Designing a small binder for the gamma subunit of sarcosine oxidase

How does a small protein hold on to a surface that is mostly polar and offers few greasy footholds? That is the problem posed here. The target is sarcosine oxidase subunit gamma from Alphaproteobacteria, and the sequence shown may be one domain of it. The binder is a minibinder of 64 residues. Every structure and every effect on binding described below is a computer model's presumably reasonable guess, not a measurement.

Target sequence: MLNRIGFEPVARSLISAKTPVRGAANLDQVDQFGAINLRLPNAILPAKVTKEYGLLLPARPNTFTQQGDVTVLWLGPDEWMIHAPLKRTHDLKQEMETELAGRHAAVTDVSDNSVAMELGGKSARRILEKGCPLDLHPRAFGPGQCAQSHFLQAVILLAQTESDRFLLRVRRSMSEYLWDALADAIMKEGH

Starting binder sequence: MKVKIYVFDYEDYILFSVRDIDTDKPLTRSQAPAKSTREEILEYAKARLKAGGYEYDEIVFDEN

Folding the sequences together gives this model.
């Protein structure tokens, strides 16, 4: 059953059986994906959390920051999503809870309910346009920007990480739907 | 390590990211005030790299 002490199947990916898609765009799973939701009314993190864990809250709406393997994405005036390797989420959550104790804040590990995918390539933007209502023209959506939206029926958190590369976070229950929808769009677009 | 700064100018703010030239690995990404000069962005990038504990021998801007 469990073969390693301290390692759990904390997040059972519904797309673990899917293989990378290659074609007009590339679709890959993000292995060992961790996610923490942060609600923090005054939008100020304690210096220890910032210095030791590299968490920098983006001040601008619909943007994200990154420090090493930790990404902080704006969801709202008092709400952020933190993406990190799954192995780091437990410690990040506990440290934030400790440093935020006694404040009106909420730190929720949502890794079990999250699946992340990367969509890349010259046609990645065009693939997204087939099912995402955002204005994805480069003037309107570019590297370092993020938004909550959907692809067809799947609600997503979309972040553009490079000129032709996007990260999509989706709830576990919709992950297989989203994967299949994106794969179909890639296949119909060709090479 | 040699690093490169990529700058994206979005009317009301500037986004910058810094990558390792040899591995193309992203090291940091943040924002700067609108109309920041190259010199100011360089200083912001250096501060973010220092905060992340990154040591570098050379830092340059992407030409594109």
């Amino acid at each position: 059953m469990l073969n390693r002490i301290g390692f759990e199947p904390v997040a059972r990916s519904l797309i673990s059986a899917k293989t990378p898609v290659r074609g007009a765009a590339n679709l890959d799973q993000v292995d060992q994906f961790g996610a923490i939701n942060l609600r923090l009314p005054n939008a100020i993190l304690p210096a220890k959390v910032t210095k030791e864990y590299g968490l920098l809250l983006p001040a601008r709406p619909n943007t994200f920051t990154q420090q090493g393997d930790v990404t902080v994405l704006w969801l709202g005036p008092d709400e952020w999503m933190i993406h990190a390797p799954l192995k780091r989420t437990h410690d990040l959550k506990q440290e934030m809870e400790t440093e935020l104790a006694g404040r009106h804040a909420a730190v929720t590990d949502v890794s079990d309910n999250s699946v992340a995918m990367e969509l890349g390539g010259k046609s990645a933007r065009r693939i997204l346009e087939k099912g995402c209502p955002l204005d994805l023209h480069p003037r309107a959506f570019g590297p370092g920007q993020c938004a909550q939206s959907h692809f067809l029926q799947a609600v997503i958190l979309l972040a553009q990480t490079e000129s032709d590369r996007f990260l999509l976070r989706v709830r576990r229950s919709m992950s297989e739907y989203l994967w299949d929808a994106l794969a179909d769009a890639i296949m119909k677009e060709g090479h | 390590m040699k690093v490169k700064i990529y700058v994206f100018d979005y009317e009301d703010y500037i986004l910058f990211s810094v990558r390792d030239i040899d591995t193309d690995k992203p090291l940091t990404r943040s924002q700067a005030p609108a109309k920041s000069t190259r010199e100011e962005i360089l200083e912001y990038a250096k501060a973010r790299l220092k905060a992340g504990g990154y040591e570098y021998d050379e830092i340059v801007f992407d030409e594109n």

Look at the target surface first. Its strands contribute Phe64, Thr65, Gln66, Gln67, Gly144, Gln145, Thr161 and Glu162. Its loops add Gly54, Leu56, Ala59, Arg60, Thr63 and Gly68, then the run from Pro138 to Pro143, which includes Arg139 and Phe141. So there are amides and hydroxyls to satisfy, charges of both signs, and a few scattered nonpolar patches. The model cannot place the starting binder on this surface with confidence, so at first no contact can be credited to any binder residue.

What happens if the binder's strands and helix are altered together? The first mutant carries F8Y in strand 1, Y13P in strand 2 and R48Y in helix 1. One swap adds a hydroxyl, one puts a proline in a strand, and one trades a charge for a ring. The old residues have no dependable contacts to lose.

Result: it ranks level with the starting design, which stays the best design so far. There is still no trustworthy placement, so the contacts cannot say whether the swaps are neutral or offset one another.

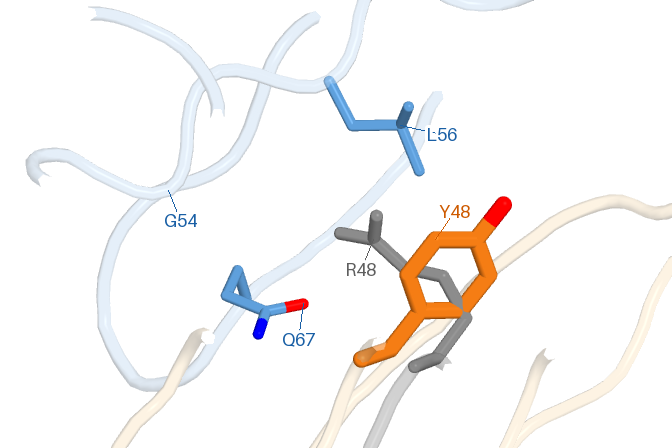
Close-up of R48Y, with the old side chain gray, the new one orange and the target's Gly54, Leu56 and Gln67 blue. In every panel, a dashed line is a polar contact in that particular model; the discussion ignores those that don't recur across predictions.

Can a strand residue give up its hydroxyl? The next mutant has T28V alone, in strand 3. Valine is close to threonine in size but cannot hydrogen-bond through its side chain. What Thr28 touches is not yet known.

Result: no clear change is predicted, and the best design so far is kept. With the binder still not reliably placed, this says little about whether the hydroxyl matters.

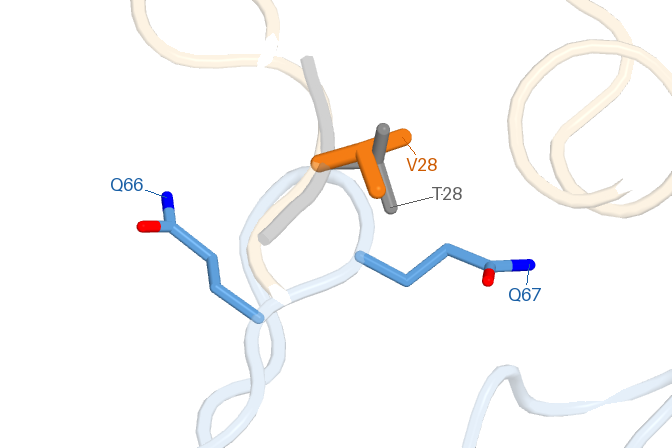
Close-up of T28V, with the target's Gln66 and Gln67.

How much do the strands depend on greasy and well-ordered residues? This mutant combines L15N in strand 2, P26L in the loop before strand 3, and S30G in strand 3. None of the old residues has a contact we can rely on.

Result: the mutant scores below the best design so far, which is retained. Asparagine is more polar than leucine and glycine is more flexible than serine, so either may hurt, but the three swaps cannot be separated.

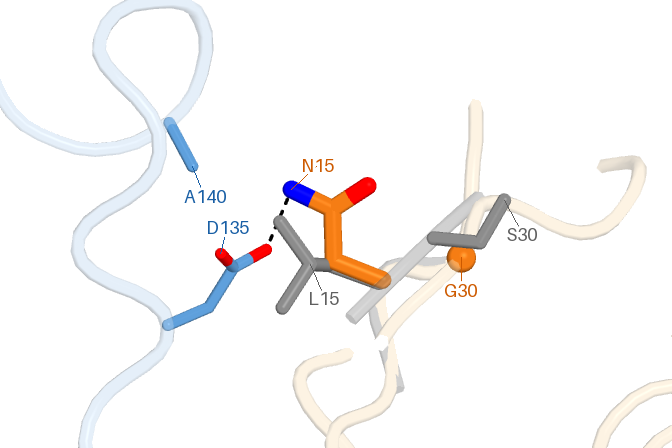
Close-up of L15N and S30G, with the old binder laid onto the new pose and the target's Asp135 and Ala140 drawn.

Would a greasier strand 3 help? Here Q31M replaces an amide with a flexible nonpolar chain, while Y54D, in a loop, replaces a ring with a negative charge. Again, neither old residue has an assignable partner.

Result: the mutant is predicted to do about as well as the best design so far, which does not change. The model offers no confident contacts to explain the tie.

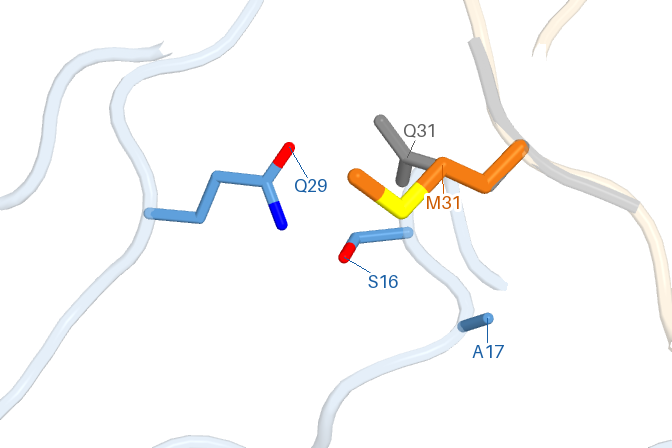
Close-up of Q31M, with the old binder laid onto the new pose and the target's Ser16, Ala17 and Gln29 drawn.

Does strand 3 need its arginine? The swaps are P26M in the loop, and R29T and S30A in the strand. Arg29 is long and positively charged, whereas threonine is short and neutral. Its partners, if any, remain unresolved.

Result: the mutant ranks lower, and the best design so far stands. Losing the length and charge of Arg29 may contribute, though three swaps share the blame.

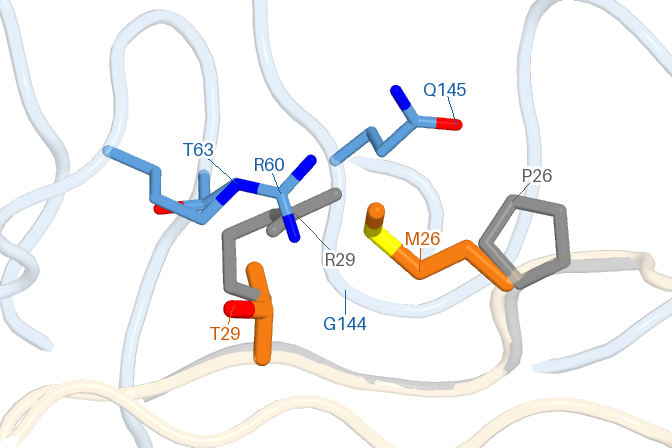
Close-up of R29T and P26M, with the old binder laid onto the new pose and the target's Arg60, Thr63, Gly144 and Gln145 drawn.

What if the arginine becomes a ring instead? This mutant pairs R29Y with D12P, which puts a proline into the loop between strands 1 and 2. Neither old side chain can yet be matched to a target residue.

Result: a predicted loss, so the best design so far carries on. Tyrosine has bulk but no positive charge, which may matter, yet D12P could equally be responsible.

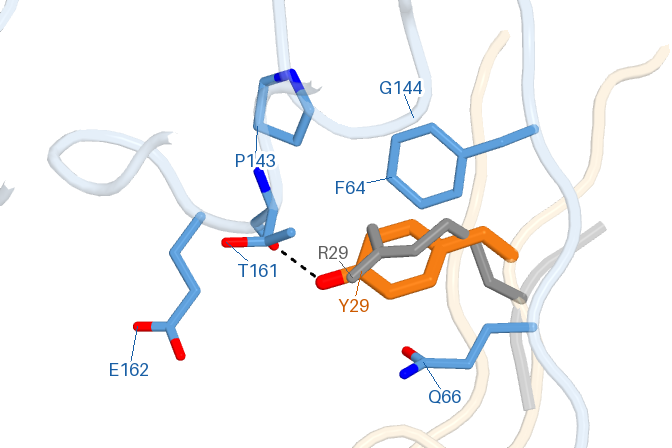
Close-up of R29Y, with the target's Phe64, Gln66, Pro143, Gly144, Thr161 and Glu162.

Now consider charge. Q31E gives strand 3 a negative charge, and R48V removes a positive one from helix 1. No contact is established for either old residue.

Result: the mutant falls below the best design so far and is dropped. Both swaps make the binder more negative, but without a confident placement that is only a suggestion.

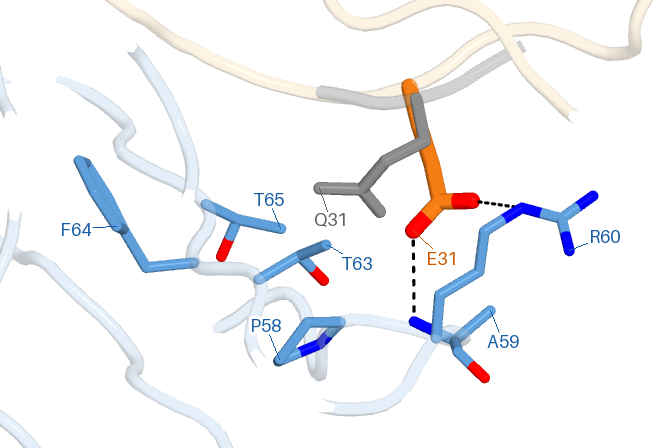
Close-up of Q31E, with the target's Pro58, Ala59, Arg60, Thr63, Phe64 and Thr65.

Can strand 2 carry charges in place of a ring and a greasy chain? The swaps are Y13E and L15K. What Tyr13 and Leu15 face is still uncertain.

Result: this mutant, too, ranks lower, and the best design so far remains. Charged groups are costly to bury, so the loss fits two positions that prefer less polar side chains, though neither is tested alone.

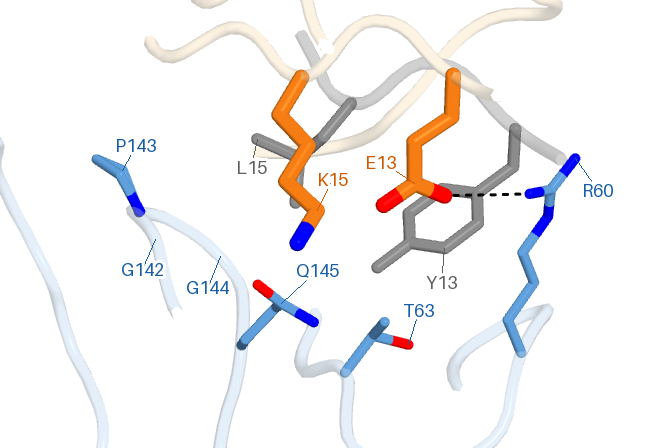
Close-up of L15K and Y13E, with the target's Arg60, Thr63, Gly142, Pro143, Gly144 and Gln145.

What do three changes of shape do? F8M swaps a ring for a flexible chain in strand 1, T28L puts a larger greasy residue in strand 3, and Y54H changes a loop ring. The old residues still lack reliable partners.

Result: the mutant scores below the best design so far, which is kept. Methionine gives up aromaticity and leucine gives up a hydroxyl, but the model does not show which swap costs most.

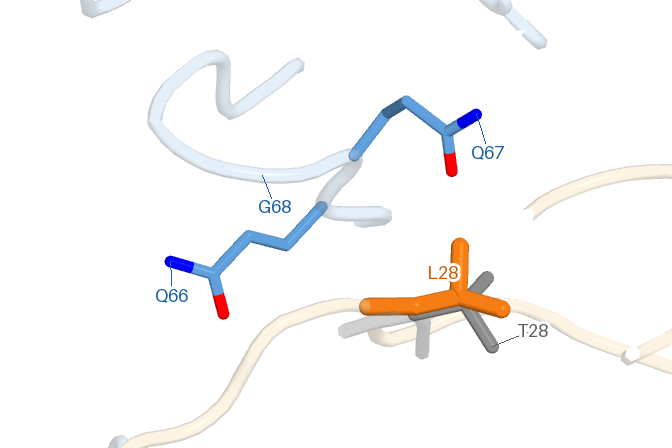
Close-up of T28L, with the target's Gln66, Gln67 and Gly68.

Can one larger ring matter? Y10W, in strand 1, is a single swap from one aromatic residue to a bigger one. As with the others, Tyr10 has no confident contact beforehand.

Result: a large predicted gain, and this mutant becomes the best design so far. The binder now has a confident placement, with Trp10 packed against the target's Arg139, Ala140, Phe141, Gly142 and Gln145. The broader aromatic surface probably covers this loop better than tyrosine does.

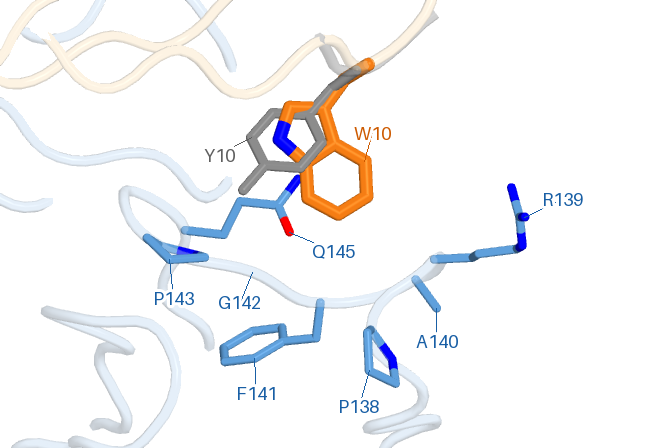
Close-up of Y10W, with the target's Pro138, Arg139, Ala140, Phe141, Gly142, Pro143 and Gln145.

With a placement in hand, what does Q31E do now, this time beside A51S in helix 1? Gln31 rests on Ala59 and hydrogen-bonds to Thr63 and to the backbone of Ala59 and Arg60. Ala51 only grazes Gln67.

Result: the modelled interface improves greatly, and both swaps are carried forward. Yet Glu31 keeps only its packing on Ala59, and Ser51 still just grazes Gln67. Elsewhere, Arg29 gains packing on Gly144 while Arg48 loses a hydrogen bond to Gln67. These contacts do not account for so large a gain. A negative charge near Arg60 may help, but A51S cannot be ruled out as a cause.

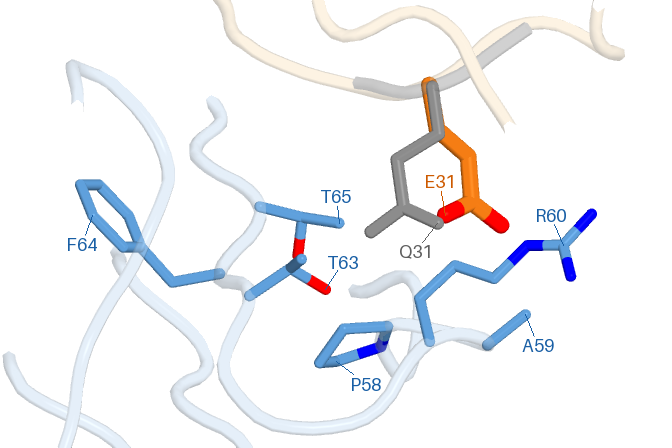
Close-up of Q31E, with the target's Pro58, Ala59, Arg60, Thr63, Phe64 and Thr65.

Is a shorter acid better at that position? This mutant has E31D, along with F8Y in strand 1 and N64D at the chain's end. Glu31 packs on Ala59, Phe8 packs on Pro143, and Asn64 has no steady contact.

Result: the mutant ranks higher by a plain margin and becomes the best design so far. Asp31 now forms a salt bridge with Arg60, Tyr8 still packs on Pro143, and Asp64 remains without a steady partner. Arg48 loses a hydrogen bond to the backbone of Gly54. The new pairing of opposite charges is a likely contributor, though the swaps came together.

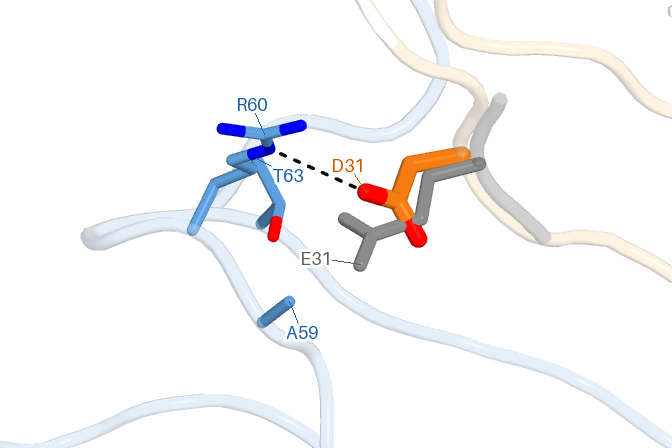
Close-up of E31D, with the target's Ala59, Arg60 and Thr63.

What if the charge at position 31 is reversed? D31R is the only swap, and the residue it replaces holds the salt bridge with Arg60.

Result: the swap is predicted to destabilize the complex severely, and the best design so far is unchanged. The confident placement disappears. Arginine facing arginine means like charges repelling, which is probably why.

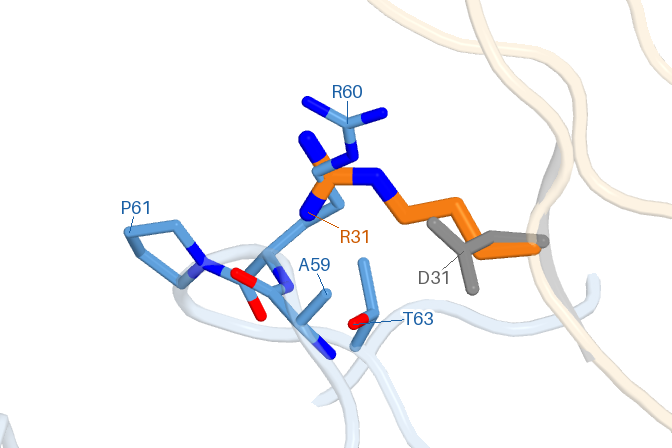
Close-up of D31R, laid onto the earlier design's pose, with the target's Ala59, Arg60, Pro61 and Thr63.

Can the ring in strand 2 become an acid? Y13D comes with G52S in helix 1. Tyr13 packs on Arg60 and Thr63 and hydrogen-bonds to Gln145, while Gly52 makes only marginal contact with Gln67.

Result: a large predicted loss, so the best design so far holds its place. The binder settles in a different pose, where Asp13 lies near Glu176, a target residue of the same charge, and Ser52 has no steady contact. Losing the tyrosine's packing is a plausible cause, but G52S may share in it.

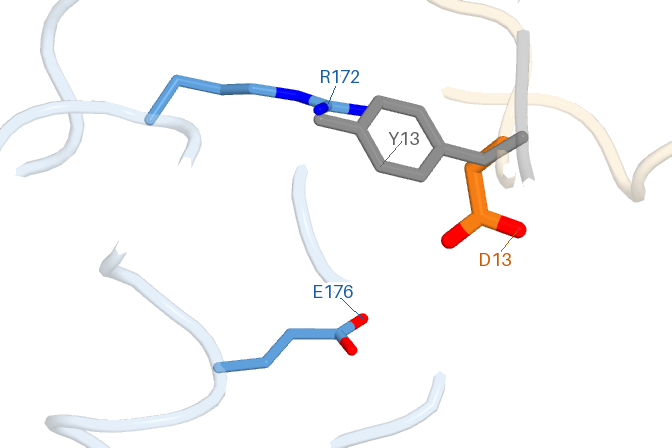
Close-up of Y13D, with the old binder laid onto the new pose and the target's Arg172 and Glu176 drawn.

What if three contact residues change at once? The swaps are W10G in strand 1, R29M in strand 3 and R48F in helix 1. Trp10 covers the loop from Arg139 to Gly142 and also Gln145. Arg29 packs on Phe64, Gln66 and Gly144, its side chain hydrogen-bonds to the backbone of Thr161, and its backbone pairs with that of Gln66. Arg48 packs on Leu56, its side chain bonds to the backbone of Gln66, and its own backbone bonds to Gln67.

Result: the modelled interface deteriorates drastically, and the best design so far survives. No confident placement remains. Removing a large ring and two positive charges probably strips away too much, but the shares cannot be divided.

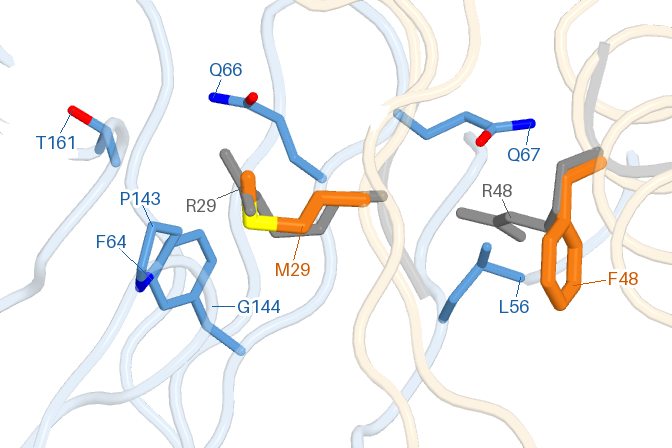
Close-up of R29M and R48F, with the target's Leu56, Phe64, Gln66, Gln67, Pro143, Gly144 and Thr161.

And Arg48 alone? R48Q keeps a polar side chain but makes it shorter and neutral. The arginine has the contacts just described, with Leu56, Gln66 and Gln67.

Result: the mutant scores below the best design so far, which is kept. Gln48 still hydrogen-bonds to the backbone of Gln66, but the packing on Leu56 and the backbone bond to Gln67 are gone. Thr28 also loses its hydrogen bonds to Gln67 and the backbone of Gln66, while Tyr54 gains one to the backbone of Gly68. The shorter side chain probably reaches less of the surface.

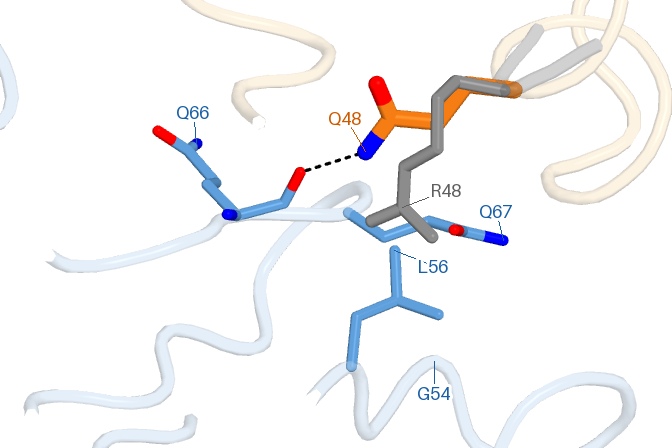
Close-up of R48Q, with the target's Gly54, Leu56, Gln66 and Gln67.

The overall best is therefore the mutant that brought in Tyr8, Asp31 and Asp64, on top of Trp10 and Ser51. It ranks far above the starting design and has a confident modelled interface.

Final binder sequence: MKVKIYVYDWEDYILFSVRDIDTDKPLTRSDAPAKSTREEILEYAKARLKSGGYEYDEIVFDED

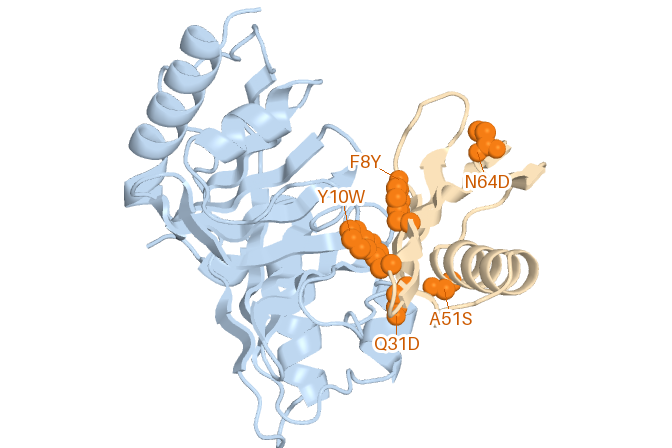
The whole final complex, with the target pale blue, the binder pale orange and the side chains that differ from the start shown as orange spheres.

What, then, does this target want from a binder? The predictions favor a large aromatic residue at position 10, where tryptophan covers the loop from Arg139 to Gly142; that swap was tested alone. They favor an acid at position 31, facing Arg60. Aspartate forms the salt bridge, and arginine there is predicted to be ruinous.

Arg48 is best kept, since even glutamine costs something. Arg29 looks worth keeping for its packing on Phe64, Gln66 and Gly144, though it was never changed alone. The same caution applies to Tyr13, which packs on Arg60 and Thr63, and to Leu15, which packs on Thr63 and Gly144: acids at 13 and polar residues at 15 appear only in mutants that rank lower, always with company.

Around these, the final model shows supporting contacts: Tyr8 on Pro143, Arg19 in a salt bridge with Glu162, and Thr28 and Ser51 hydrogen-bonding to Gln67. The evidence on Thr28 is thin, because its swaps were tried only before the binder had a confident placement.

In short, the predictions favor broad rings over the loops, an acid opposite Arg60, and long arginines along the polar strands. They advise against placing a positive charge beside Arg60, or trimming several contact residues at once.